# Tuning a minibinder against ribosomal protein L24

The binder covers a patch of strands, loops and short helical segments on the archaeal 50S ribosomal protein L24. This surface is rich in lysine and arginine, with aliphatic and a few acidic side chains among them.

Target sequence: MSIKPKKQRKAQSQAPAHKRSEAIVSPLSKELRSRHKRRNIRLIVGDKVKVMRGSMKGKSGVVRTVKVKDQKVLIEGIDRGKKDGSRALIPLHPSNLQIIDIKLDDKLRIKRK

Starting minibinder, 74 residues: PEYFEYLDFESMSLEERRERLKEFLNYVEYLKENGGEYADDAVNVYYNFRYYLEKDEESREILQRIYDILYELV

Predicted structure:
Amino acid sequence: MSIKPKKQRKAQSQAPAHKRSEAIVSPLSKELRSRHKRRNIRLIVGDKVKVMRGSMKGKSGVVRTVKVKDQKVLIEGIDRGKKDGSRALIPLHPSNLQIIDIKLDDKLRIKRK
Amino acid sequence: PEYFEYLDFESMSLEERRERLKEFLNYVEYLKENGGEYADDAVNVYYNFRYYLEKDEESREILQRIYDILYELV
Repeated sequence: MSIKPKKQRKAQSQAPAHKRSEAIVSPLSKELRSRHKRRNIRLIVGDKVKVMRGSMKGKSGVVRTVKVKDQKVLIEGIDRGKKDGSRALIPLHPSNLQIIDIKLDDKLRIKRK
Repeated sequence: PEYFEYLDFESMSLEERRERLKEFLNYVEYLKENGGEYADDAVNVYYNFRYYLEKDEESREILQRIYDILYELV
């Protein structure tokens, strides 16, 4: 009788998982998908996006800030009023956005996904 | 490390942006020597700097150097 877990242990040690921060990606519009031949691309400051889900659905604007660690994006013109009368940009998740215009398609941006 | 991800470029002068870019190059060179664990985060920081400095002639070589390093790391 030789049913042992040693075979599983060997397979697990051959390719240790490489952990990295998750890149901030958003889907491309249908037109952009056909032009760039991919569904998603890294979202960067300066892209124009449309909100596809949530309370701000249907609004669009230029990405102002990408908060990589928070997985959140601030978009110019998509804000809410605060009690003190000021405006605060609403943090949005990149999965709820669609990129509708880009100007940078250099090799670093399009590398991998 | 996370310092660069929270920079408020809109409140900075051109000279402050240039100085932060030089500091960022030093950090990217550190990533190159140490395996590039946060290289994906640094790519977005690079595009933040590029957005605000791409037309600044003084920053051109530094931006290119950072680009080349990050391209190899990711």

Every structure here is computed, and every binding outcome is a prediction drawn from a modelled interface, not a measurement. Each trial modifies the incumbent, the best design so far, and is compared with it. Replacements always refer to the binder.

## Trial 1: R20K

Binder R20, in helix 1, makes no lasting contact with the target. Lysine is predicted to be neutral, and the incumbent stays. K20 makes none either, which probably explains the indifference, although some contacts elsewhere drop out.

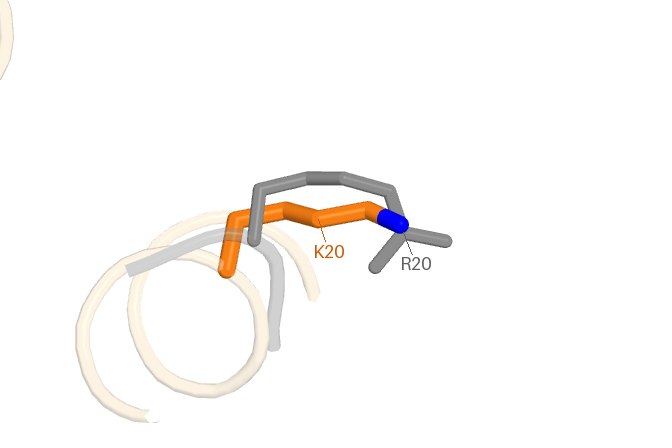
R20K, with the old side chain gray and the new one orange; target residues, blue in close-ups, are too distant to appear. Here and below, any dashes link polar atoms that lie close in one sampled model; the description keeps to bonds found in a majority of the models.

## Trial 2: D40E

Binder D40, in helix 2, forms a salt bridge and a backbone hydrogen bond with target R42. Glutamate is predicted to be tolerated but is not adopted. The salt bridge survives, while the pose shifts and hydrogen bonds from binder positions 40 and 44 disappear. Keeping the charge may be enough.

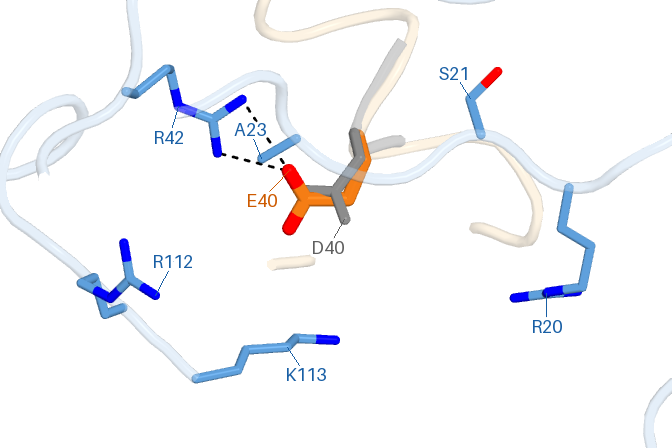
D40E among target R20, S21, A23, R42 and K113.

## Trial 3: Y47W

Binder Y47, in helix 2, nestles among target I44, L104, D106, L108 and R109, hydrogen-bonding to D106 and the R109 backbone. Tryptophan is predicted to be severely damaging and is discarded. The variant cannot be placed reliably; plausibly the larger ring does not fit this site.

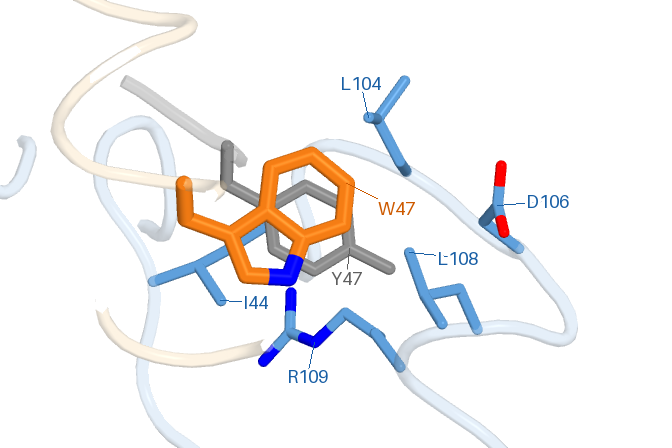
Y47W with target I44, L104, D106, L108 and R109.

## Trial 4: Y51N

Binder Y51, a turn further along helix 2, rests on target V45 and G46. The predicted effect is negative, so tyrosine stays. No dependable pose emerges, but short, polar asparagine may cover this patch poorly.

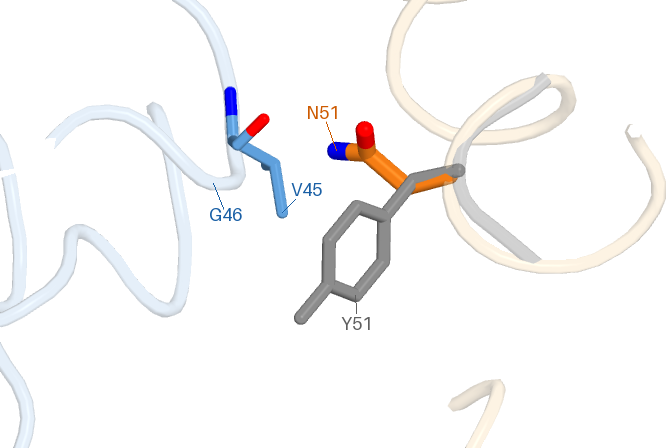
Y51N, overlaid on the earlier pose, beside target V45 and G46.

## Trial 5: Y71W

Binder Y71, in helix 3, lies against target K107, L108 and K111, with a backbone hydrogen bond to K111. Tryptophan is predicted to be deleterious and is dropped. It keeps those contacts, yet binder N44 and Y67 lose hydrogen bonds to the target backbone. Extra bulk may disturb the seating elsewhere.

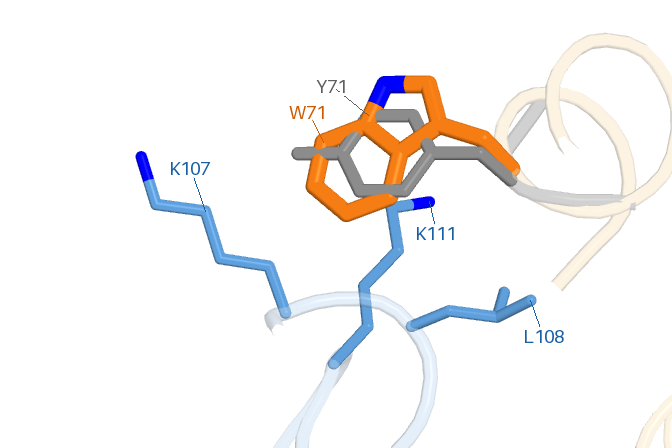
Y71W near target K107, L108 and K111, with the old binder overlaid on the new pose.

## Trial 6: Y71L

The same tyrosine, against target K107, L108 and K111, now becomes leucine. This is predicted to be harmless, and the incumbent stands. Leucine stops packing against target K111 but keeps the position's other contacts, suggesting that a moderate hydrophobic side chain suffices.

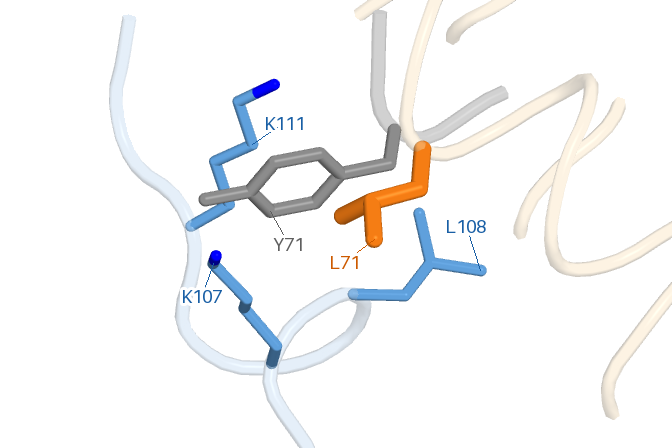
Y71L beside target K107, L108 and K111.

## Trial 7: Y47K

Lysine replaces the binder ring lodged among target I44, L104 and L108. The result is a large predicted loss, and Y47 stays. There is no trustworthy pose to inspect. Lysine could in principle pair with target D106, but burying a charge and surrendering the ring probably cost more.

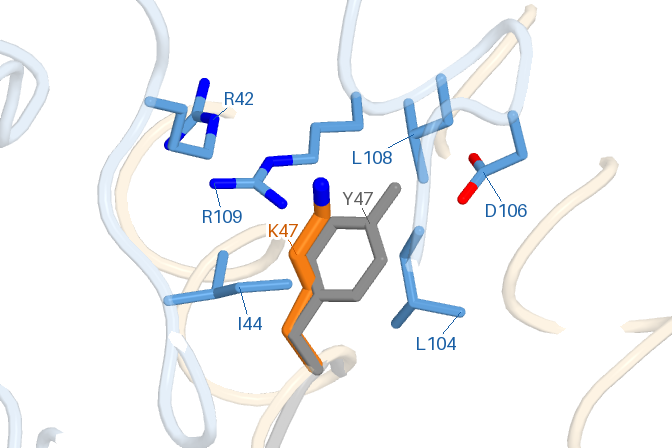
Y47K, overlaid on the earlier pose, with target I44, L104, D106 and L108.

## Trial 8: E2Y+Y47F+N48V

Binder E2, in the opening loop, touches target K69. In helix 2, Y47 bonds to target D106 and R109, while N48 grazes target V45. The combination is predicted to be neutral and is not kept.

Binder Y2 and V48 find no steady partners. F47 loses the hydrogen bonds but packs against target R42, I44, L104, L108 and R109. Ring shape seems to matter more than the hydroxyl, although the accompanying replacements could mask a cost.

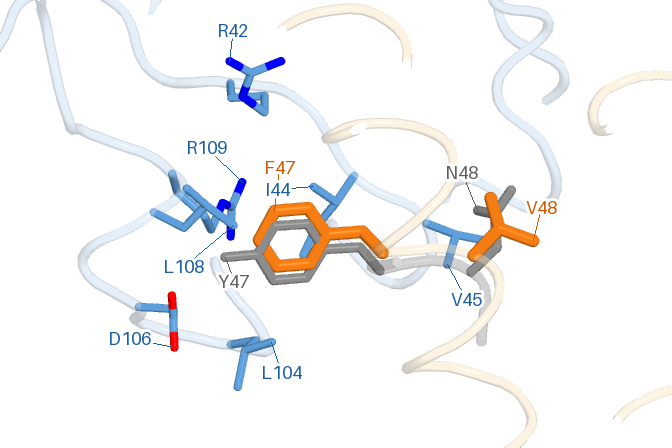
Y47F+N48V with target R42, I44, V45, L104 and L108.

## Trial 9: V74W

Binder V74, the terminal residue, makes a backbone hydrogen bond to target K111. Tryptophan is predicted to be harmful and is rejected. It trades that bond for packing against target R42, L108 and K111. The pose shifts and binder Y47 leaves target L104, so the new contacts may come at the expense of better ones.

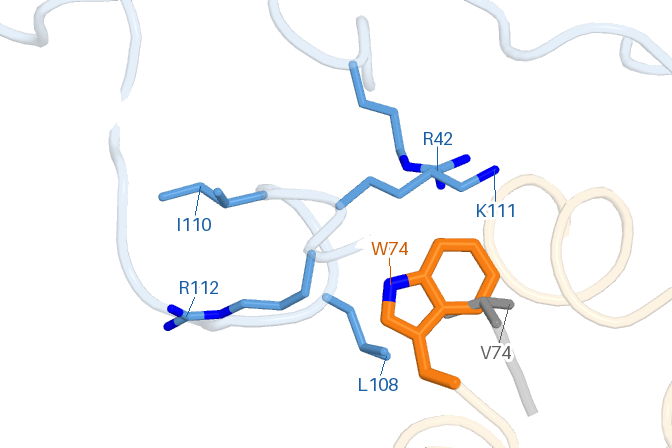
V74W near target R42, L108 and K111.

## Trial 10: E5D+Y47E+L73A

Binder E5, in the opening loop, touches target K69; Y47 fills the site beside target D106; and L73, in helix 3, brushes target R20. The predicted effect is strongly negative, leaving the incumbent in place. No reliable pose results. A carboxylate in a hydrophobic site beside an aspartate is the likeliest culprit, but this trial does not isolate it.

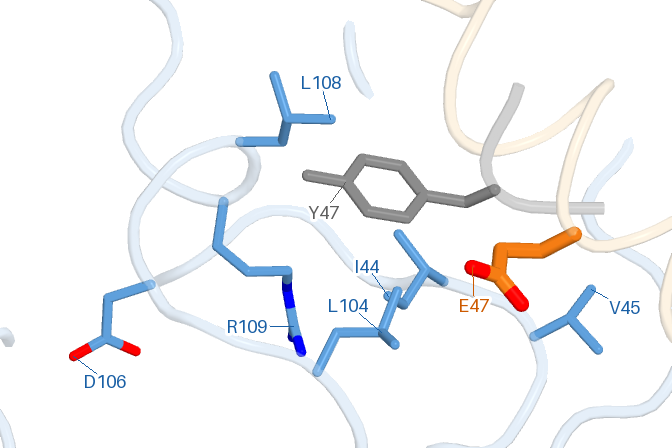
Y47E with target I44, L104, D106 and L108.

## Trial 11: N44S

Binder N44, in helix 2, contacts target R42 and V68 and hydrogen-bonds to R42 and the L43 backbone. Serine is predicted to be beneficial, and this variant becomes the incumbent.

S44 retains only the packing against target V68. However, the binder shifts: its E37 forms backbone hydrogen bonds with target S21, and its D40 reaches target E22. A smaller side chain may allow a seating that repays the lost bonds.

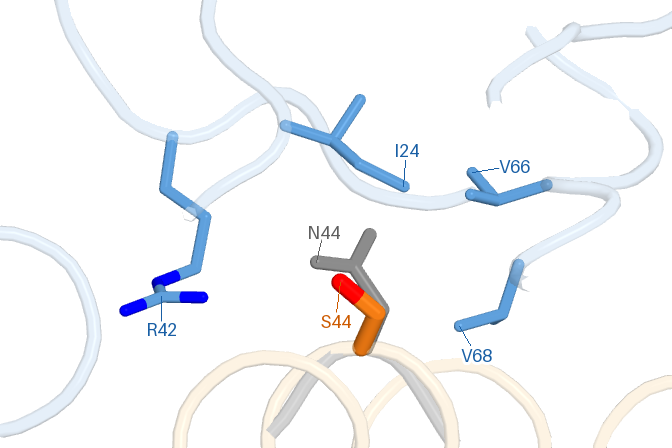
N44S among target I24, R42, V66 and V68, with the old binder overlaid on the new pose.

## Trial 12: Y71R

Arginine replaces the helix 3 tyrosine lying on target K107, L108 and K111. It is predicted to be damaging and is not retained. R71 still touches target K107 and L108, but its positive charge sits close to that lysine, and binder Y67 loses hydrogen bonds. Repulsion is a reasonable explanation.

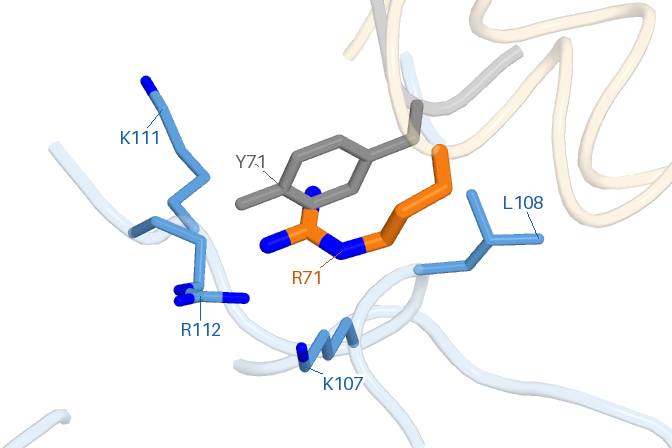
Y71R beside target K107, L108, K111 and R112.

## Trial 13: Y51K

Binder Y51 covers target V45 and G46. Lysine is predicted to be advantageous and joins N44S in the incumbent.

K51 keeps contact with target V45, perhaps through a long aliphatic stem that asparagine lacks. The pose shifts, bringing binder F4 against target V68 and into a backbone hydrogen bond with target K69, which also forms a salt bridge with binder E5. The advantage may lie in these distant contacts.

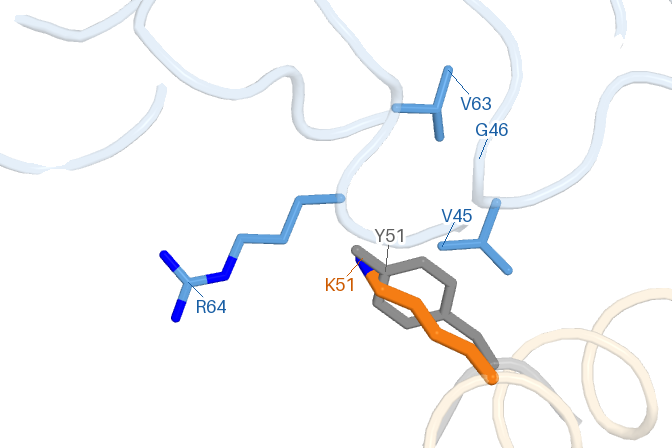
Y51K with target V45, G46, V63 and R64.

## Trial 14: E10Q+V45Y+K51Y

Binder E10, in the opening loop, forms a salt bridge with target R64 but lies near negatively charged target E76. In helix 2, binder V45 touches target V68, and binder K51 touches target V45. The set brings a predicted gain and becomes the incumbent.

Q10 hydrogen-bonds to target R64 and E76, Y45 lies on target V68, and the restored Y51 covers target V45 and G46. Binder Y52 gains a hydrogen bond to the target R64 backbone, while the recent bonds to target K69 vanish. Relief of repulsion may contribute, but no single replacement can take the credit.

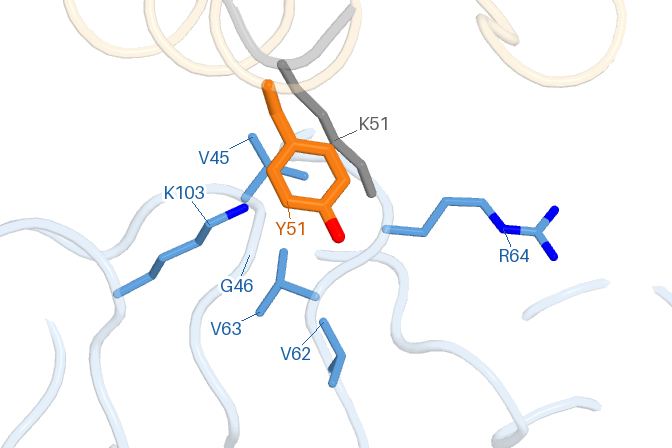
K51Y near target V45, G46, V62, R64 and K103.

## Trial 15: S44Y+I66V+Y71L

Binder S44 only skims target I24, R42, V66 and V68. In helix 3, I66 has no persistent target partner, and Y71 lies on target K107, L108 and K111. The combination is predicted to be highly deleterious and is discarded.

Y44 packs against target I24, R42 and V68 and bonds to the I24 backbone, but the pose shifts and binder F4 and Y6 lose packing. Binder V66 remains out of contact, and L71 behaves as in trial 6. Since leucine is tolerated there, bulk at position 44 is the main suspect, though unproven.

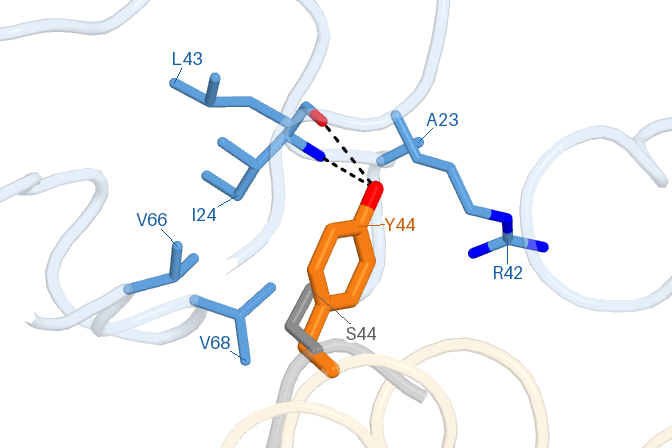
S44Y among target A23, I24, R42, V66 and V68.

## Trial 16: D40E

Binder D40 now lies along target S21, E22 and A23, with salt bridges to R42 and K113 and backbone hydrogen bonds to S21 and R42. Glutamate is again predicted to be neutral, so aspartate stays. E40 loses the hydrogen bonds but preserves the packing and salt bridges, again suggesting that charge matters more than length.

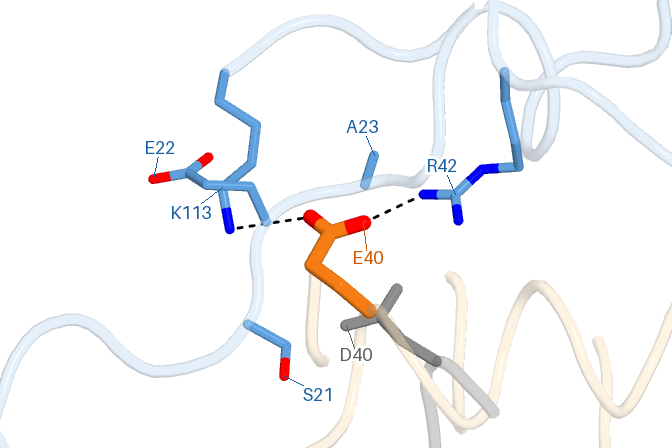
D40E with target S21, E22, A23, R42 and K113.

## The resulting design: E10Q+N44S+V45Y

The best design comes from trial 14, with a confidently modelled interface and a large predicted gain over the start.

Final sequence: PEYFEYLDFQSMSLEERRERLKEFLNYVEYLKENGGEYADDAVSYYYNFRYYLEKDEESREILQRIYDILYELV

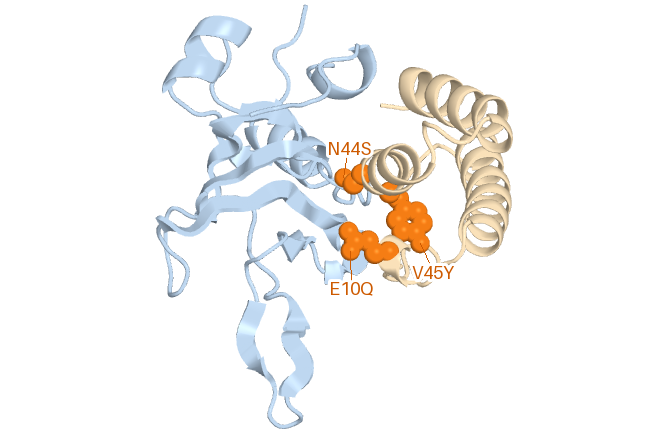
The final complex, target pale blue and binder pale orange, with E10Q+N44S+V45Y as orange spheres.

## What this target wants

The predictions favor a tyrosine-sized aromatic ring at binder position 47, seated among target I44, L104 and L108. Binder V43, Y46, Y67, L70 and Y71 add packing around target L108, while binder R50 and Y67 engage target D106. Position 40 suits either acidic residue facing target R42, position 44 suits small serine, and position 71 accepts tyrosine or leucine. Position 51 appears to need the reach of tyrosine or lysine. Binder Q10 and Y45 are supported only as part of a combination.

The predictions disfavor charge at binder position 47, tryptophan at 47, 71 or 74, arginine at 71, asparagine at 51, and probably bulk at 44. They also favor judging the whole interface, because a side chain can gain contacts of its own while the binder loses others elsewhere.